Substitutions in a nanobody designed against a stress-response A/B barrel protein

The target was a stress-response A/B barrel domain-containing protein from Mycobacteriales.

Target sequence: MPVIHVVTFTFAPDVADEVMADLGAALDDFAPRTGAIRYYHGPDIGVRDGNAHYAVTAVFEGRNAFLDYISDPEHLRLIRDKVAPHLQSRSAVQFDVAPDGFNSPRDAAVFGSAR

Starting nanobody, numbered sequentially along the chain: EVQLVESGGGLVQPGGSLRLSCAASGRAELLLSMAWFRQAPGQEREFVAGIWVANGRTLYADSVRGRFTNSRDNSKNTLYLQMNSLRAEDTAVYYCAASHELGQNENEYRNNAAYWGQGTLVTVSS

The predicted pose of the binder on its target:
Amino acid sequence: MPVIHVVTFTFAPDVADEVMADLGAALDDFAPRTGAIRYYHGPDIGVRDGNAHYAVTAVFEGRNAFLDYISDPEHLRLIRDKVAPHLQSRSAVQFDVAPDGFNSPRDAAVFGSAR
Amino acid sequence: EVQLVESGGGLVQPGGSLRLSCAASGRAELLLSMAWFRQAPGQEREFVAGIWVANGRTLYADSVRGRFTNSRDNSKNTLYLQMNSLRAEDTAVYYCAASHELGQNENEYRNNAAYWGQGTLVTVSS
């Protein structure tokens, strides 16, 4: 059963833009080795006050793939070096999705790519 | 495989002070958080204080706030607990814990703890 992982980060108020850019570059480099089916990340788009600053959203084929990811030393080093020094808080959730859980009739139009 | 070794426990009078140490060894470089817990006879293990390795952010249990100070020497991978104004109810075995996860509240520190020390006894007695 596929697992969706969602995490948000709130950084210290004076965090420099270079910190989030450096995090994004590190996540881009790491993405192919995460084992995720889908791996998205980015800064908040800034249209609502009070939001977190940065998010990672990923789809894993199952709970074991997520557990391998969360315990991977490369992932732990990335968090240690790029996230934790600047972090004020985080929130995370993982939830199961049925294999046909994407019931949007527009999925092909929006993501329109072969796999 | 991280090993945690506590030291600094002992007998002290009410109002006294002790400093506990917890040395982390093995593959300790990937730890994100460390914490102190304590267990008095006949009680469940309770959270005392937690710290984020990377930036020193500390959380205290209400019962120790203002009397205990949690700190860490990152160059030595050592967690300290300075305990001041000790009371009889502080008598317990004190345990060091560590995790590859960050703790943001007492339950997270408890649930995320992956490594535990063997404990050091603190006795506050007149």

All structures, and all judgments of whether a change strengthened, weakened or maintained binding, were computed rather than measured.

1. The first mutant combined N55S in CDR2 with L102Y in CDR3. In the starting nanobody, N55 hydrogen-bonded to the backbone of target A84 and L87, and the backbone of L102 bonded to target R90. The mutant was predicted to bind far worse, and the starting design remained the running best. No reliable binding arrangement emerged. Serine may have been too short to replace the asparagine's bonds, or tyrosine may have fitted poorly beside R90, but the two effects could not be separated.

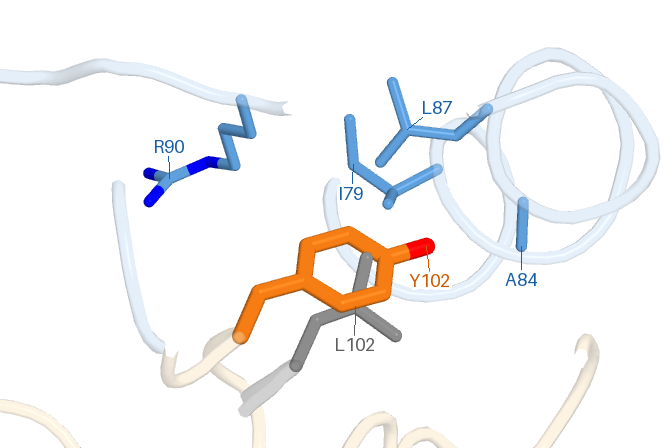
L102Y near target I79, A84, L87 and R90, with the old side chain in gray, the new one in orange and target residues in blue. These views use one predicted model apiece and draw its polar contacts as dashes; a bond that most other predictions lack is treated as absent in the text.

2. E29G in CDR1 was paired with R57Y in CDR2. The backbone of E29 had bonded to R80 in a target helix, and R57 to the backbone of Q88 in a target strand. Computed binding went down, and neither substitution was kept. G29 retained the bond to R80, which required no side chain, whereas Y57 made no lasting contact. Losing the Q88 bond may have contributed, as may removing a negative charge near R80 or loosening the loop with glycine.

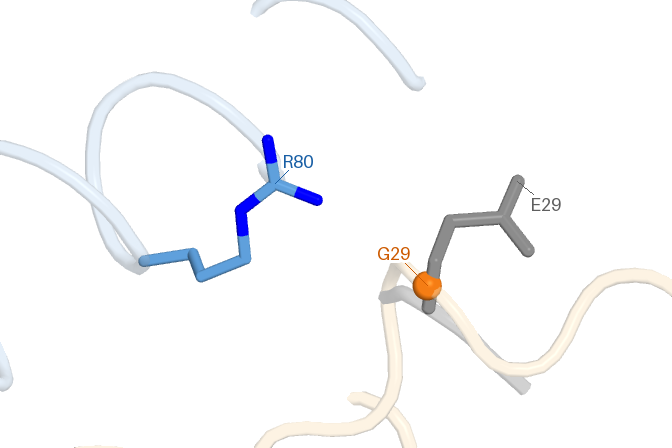
E29G beside target R80.

3. The same nanobody positions, with their bonds to target R80 and Q88, next received E29D and R57L. This mutant ranked higher and became the running best. D29 kept the backbone bond and added a salt bridge to R80, while L57 only grazed Q88. The shorter aspartate probably placed its carboxylate better against the arginine than glutamate had, although the pair did not isolate this effect. The hydrogen bond from position 57 was evidently dispensable in this setting.

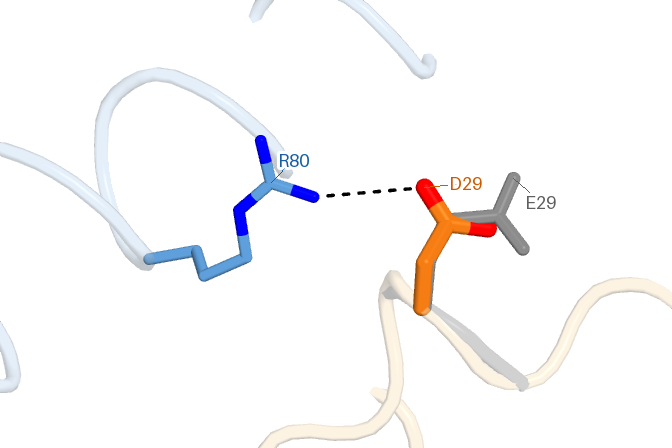
E29D next to target R80.

4. L30M and L32T in CDR1 were tested with A54S in CDR2. L30 had rested against target P73, L76, R77 and R80, L32 against I79 and R80, and A54 against A84 and P85. The result was a large predicted loss, so the running best was unchanged. The mutant could not be placed on the target with confidence. Threonine and serine brought hydroxyl groups to largely nonpolar contacts, and methionine was more flexible than leucine; any of these changes could have weakened the fit.

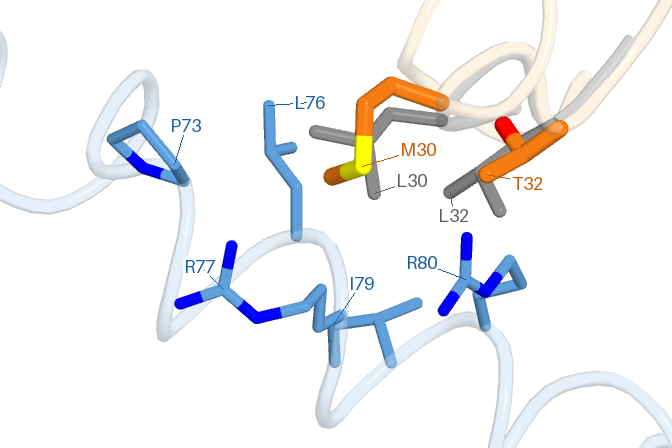
L30M and L32T with target P73, L76, R77, I79 and R80.

5. The next mutant carried L32R and L57I. Nanobody L32 had lain against target I79 and R80, while L57 had only a marginal contact with Q88. Predicted affinity was much lower, and both substitutions were discarded. The position of the bound nanobody was uncertain. L32R was the likelier cause, since it put a positive charge beside target R80 in place of a hydrophobic contact, though the milder L57I was not tested alone.

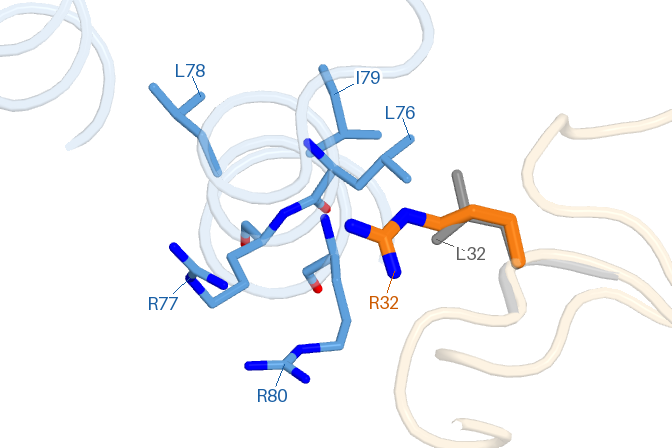
L32R laid onto the earlier design's pose, near target L76, R77, L78, I79 and R80.

6. L30I and A54I placed isoleucine at two nanobody contact sites. L30 had covered the target helix from P73 to R80, and A54 had sat against A84 and P85. The mutant ranked far below the running best and was dropped. It yielded no dependable model of the complex. Both positions stayed hydrophobic, which suggested that shape mattered: isoleucine branches closer to the backbone than leucine and needs much more room than alanine.

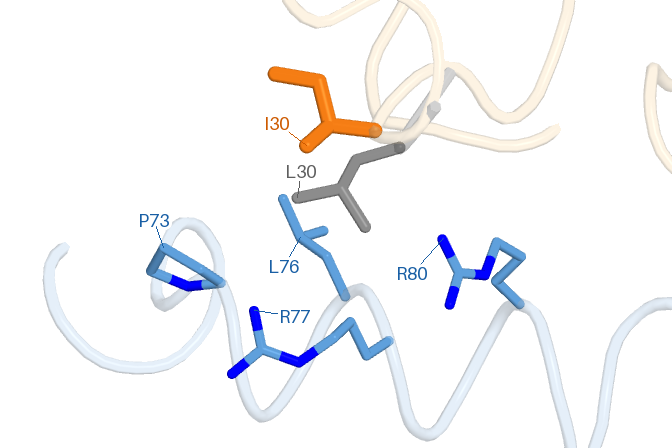
L30I superimposed on the earlier design's pose, with target P73, L76, R77 and R80.

7. W52N in CDR2 was combined with Q104I in CDR3. W52 had contacted target L87 and Q88, and Q104 had lain along target R90 while hydrogen-bonding to its backbone. Computed binding fell sharply, leaving the running best in place. No well-defined complex was obtained. Asparagine lacked the broad aromatic face of tryptophan, and isoleucine had no side-chain group able to hydrogen-bond, so either could have loosened the hold on the target strand.

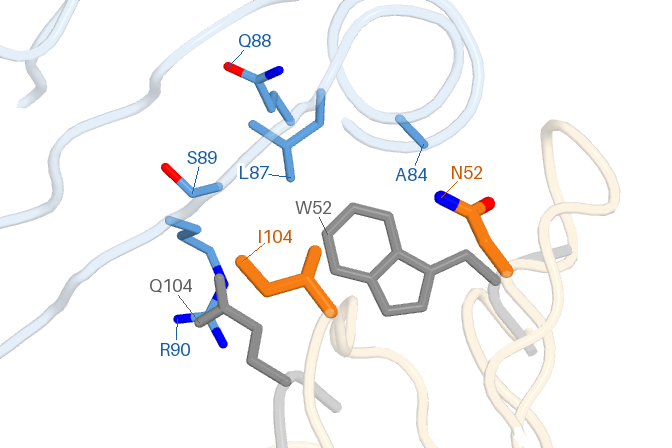
Q104I and W52N near target A84, L87, Q88, S89 and R90.

8. D29N and L102K each altered a nanobody residue facing a target arginine. D29 had formed a salt bridge and a backbone bond with R80, while L102 had leaned on R90 and bonded to it through the backbone. This mutant was predicted to bind much worse and was not retained. Its placement on the target was unresolved. Electrostatics offered a plausible explanation, because asparagine removed the charge that paired with R80 and lysine brought a like charge toward R90.

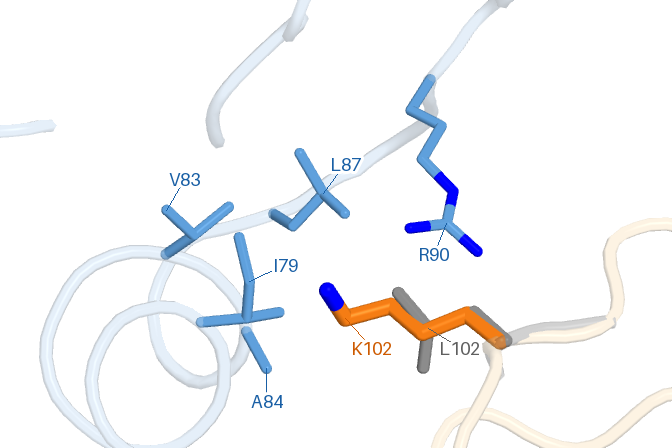
L102K overlaid on the earlier design's pose, among target I79, V83, A84, L87 and R90.

9. D29E was tested together with Q104Y. Nanobody D29 had supplied the salt bridge to target R80, and Q104 had engaged the backbone of target R90 and rested against that residue. A large predicted loss followed, and the running best stood. The modelling did not settle on a bound orientation. Because glutamate at position 29 had been compatible with the starting complex, Q104Y was the stronger suspect. A rigid ring probably could not reproduce the glutamine's hydrogen bond.

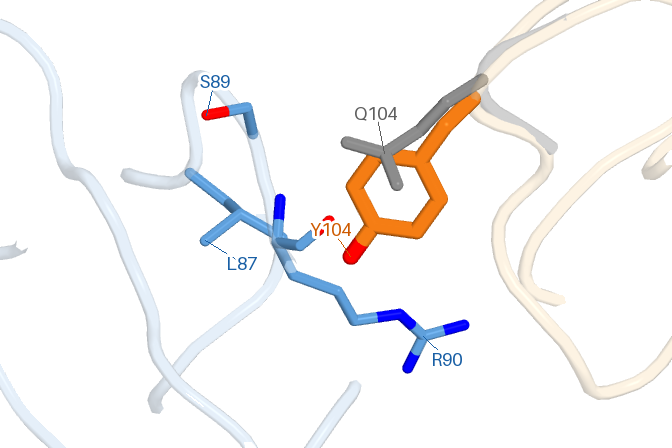
Q104Y placed on the earlier design's pose, beside target L87, S89 and R90.

10. L32Y, N55F and L102E changed one residue in each CDR. L32 had contacted target I79 and R80, N55 had touched P85 and bonded to the backbone of A84 and L87, and L102 had engaged R90. The mutant ranked much lower and was set aside. No trustworthy interface was produced. Phenylalanine could not make the asparagine's side-chain bonds, and the other substitutions replaced leucines with bulkier or charged residues, so several causes were possible.

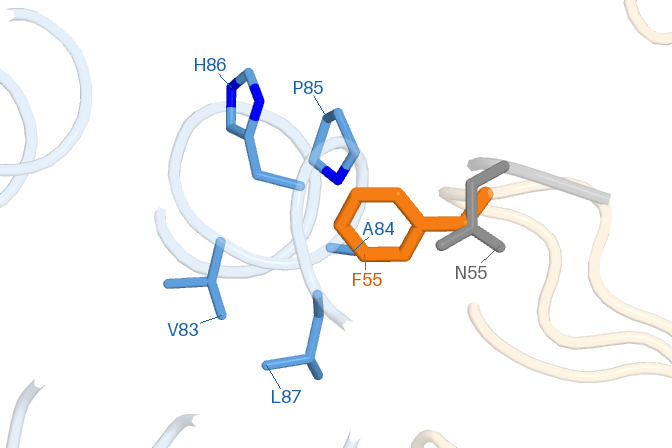
N55F laid onto the earlier design's pose, near target V83, A84, P85, H86 and L87.

11. Another mutant combined L30D, L32Y and Q104D. The two nanobody leucines had lain along the target helix between P73 and R80, and Q104 had bonded to the backbone of target R90. Predicted affinity was far lower, and none of the substitutions was carried forward. The complex was again poorly defined. Acidic residues near the target's arginines were not sufficient, perhaps because D30 gave up nonpolar contact, D104 was too short to reach the strand, or Y32 crowded the helix.

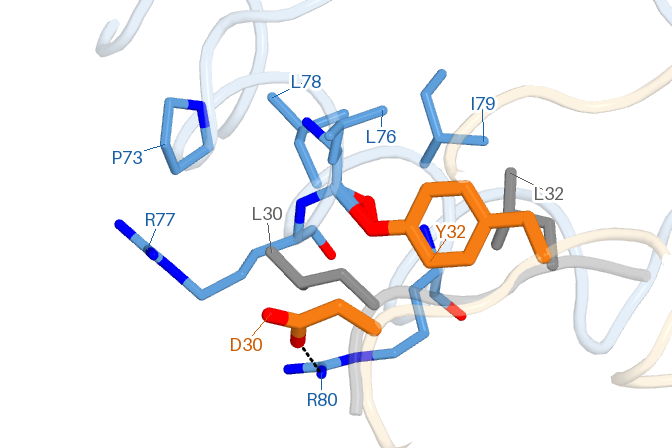
L32Y and L30D with target P73, L76, R77, L78, I79 and R80.

12. L102M and N107R were both in CDR3. L102 had rested on target R90 and bonded to it through the backbone, whereas N107 had no persistent target contact. Computed binding went up, and this mutant became the running best. M102 preserved the backbone bond, and its side chain now lay against target A84 and L87. The longer, flexible methionine probably reached this nonpolar patch more easily than leucine. R107 made no lasting contact either, so any contribution from it was unexplained.

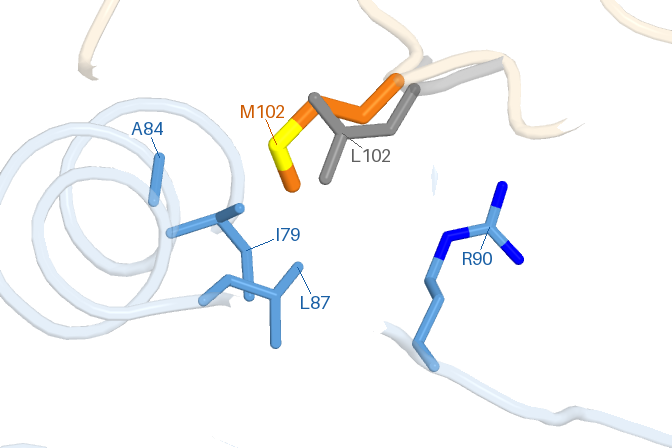
L102M near target I79, A84, L87 and R90.

13. S33T in CDR1 was combined with M102F and G103L in CDR3. Of the original residues, only M102 had consistently met the target, at A84, L87 and R90. The mutant gave a predicted gain and replaced the running best. F102 kept the backbone bond to R90 and contacted target I79, V83, A84, L87 and R90. Its ring appeared to fill a hydrophobic hollow between helix and strand. The tyrosine in the first mutant might have been disfavored there by its hydroxyl, though N55S confounded that comparison. T33 and L103 had no stable target contacts, but could have helped by shaping the loops.

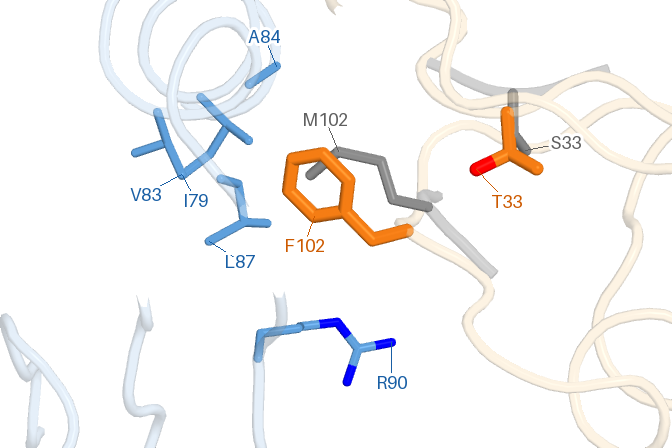
M102F and S33T, shown with target I79, V83, A84, L87 and R90.

14. L30F and F102L exchanged the residue types at two nanobody positions. L30 had contacted target L76, R77 and R80, and F102 had occupied the hollow lined by I79, V83, A84, L87 and R90. The mutant was predicted to bind far worse and was not adopted. F30 touched P73, L76 and R77 but no longer R80. L102 kept the backbone bond to R90, yet its side chain met only A84. Underfilling the hollow was a likely cause, although the altered helix contact may also have counted.

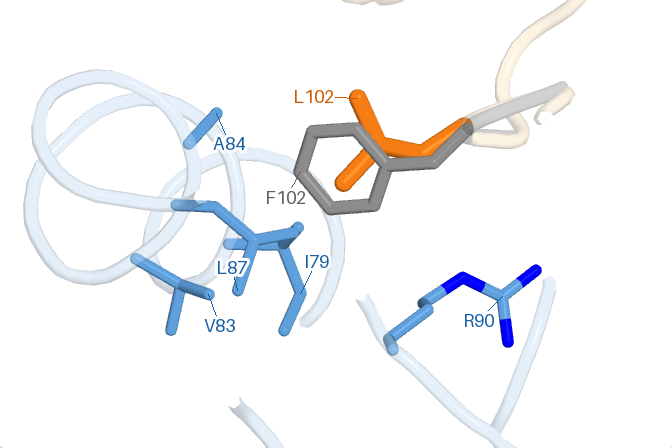
F102L among target I79, V83, A84, L87 and R90.

15. L30F was next paired with F102E, again replacing the leucine on the target helix and the phenylalanine in the adjacent hollow. Computed binding dropped steeply, so the running best was retained. F30 contacted the same target residues as L30 had. E102 kept the backbone bond and formed a salt bridge with target R90, as did nanobody E101. However, E102 lost the contacts with target I79, V83 and A84 while keeping L87, and nanobody N55 no longer touched target P85. The new charge pairs apparently did not compensate for the lost hydrophobic contact, though a cost from L30F could not be excluded.

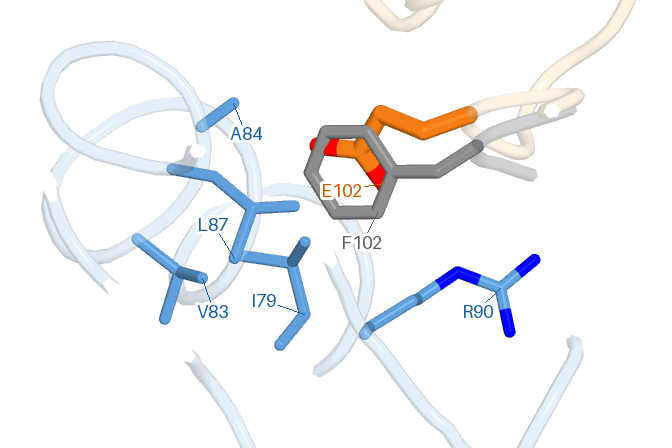
F102E with target I79, V83, A84, L87 and R90.

16. D29V was combined with A54L. Nanobody D29 had held target R80 through a salt bridge and a backbone bond, and A54 had sat against target A84. The mutant ranked far lower, and both substitutions were rejected. No convincing bound structure was found. Valine could not form the salt bridge, and leucine may have been too large for the space beside A84, as suspected earlier for isoleucine.

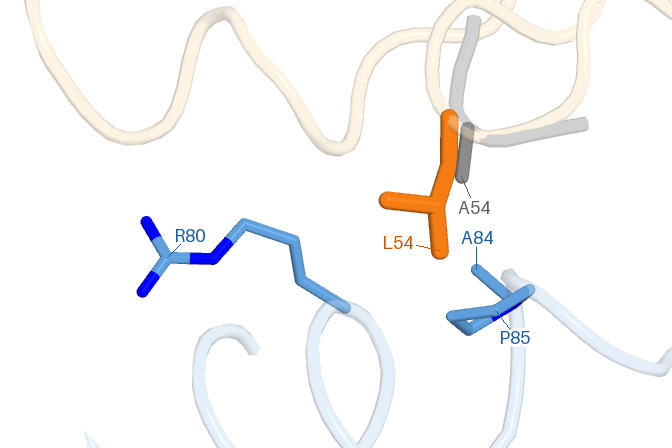
A54L overlaid on the earlier design's pose, near target R80, A84 and P85.

The best design overall was mutant 13, which carried E29D, S33T, R57L, L102F, G103L and N107R relative to the start. It ranked far higher than the starting nanobody, and its interface was predicted with confidence.

Final sequence: EVQLVESGGGLVQPGGSLRLSCAASGRADLLLTMAWFRQAPGQEREFVAGIWVANGLTLYADSVRGRFTNSRDNSKNTLYLQMNSLRAEDTAVYYCAASHEFLQNEREYRNNAAYWGQGTLVTVSS

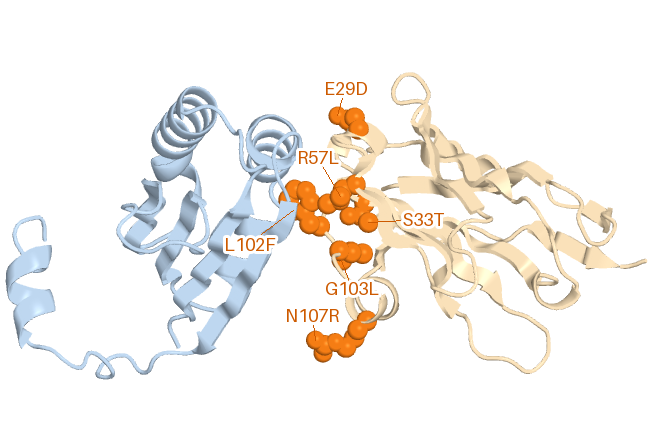
The final complex, with the target in pale blue, the nanobody in pale orange and side chains that differ from the start as orange spheres.

The predictions favored a binder that covered the target's helical surface around L76 to A84 with nonpolar side chains and hydrogen-bonded to the following loop and strand. At nanobody position 102, they favored a large hydrophobic residue, with phenylalanine the best of those tried, filling the hollow at target I79, V83, A84, L87 and R90 while its backbone bonded to R90. At position 29, they favored aspartate paired with target R80.

The best designs also kept the amides of N55 and Q104 for bonding to the target backbone, leucines at 30 and 32 against the helix, a small alanine at 54 beside target A84, and W52 against target L87 and Q88. H100 contacted target L76 but was never varied, and position 57 did not need its original hydrogen bond.

The predictions disfavored positive charge facing target R80 or R90, polar or differently shaped replacements for the CDR1 leucines, added bulk at 54, loss of the amides or the tryptophan, and trading the hydrophobic contact at 102 for a salt bridge. Since every mutant carried more than one substitution, these preferences remained inferences from combinations.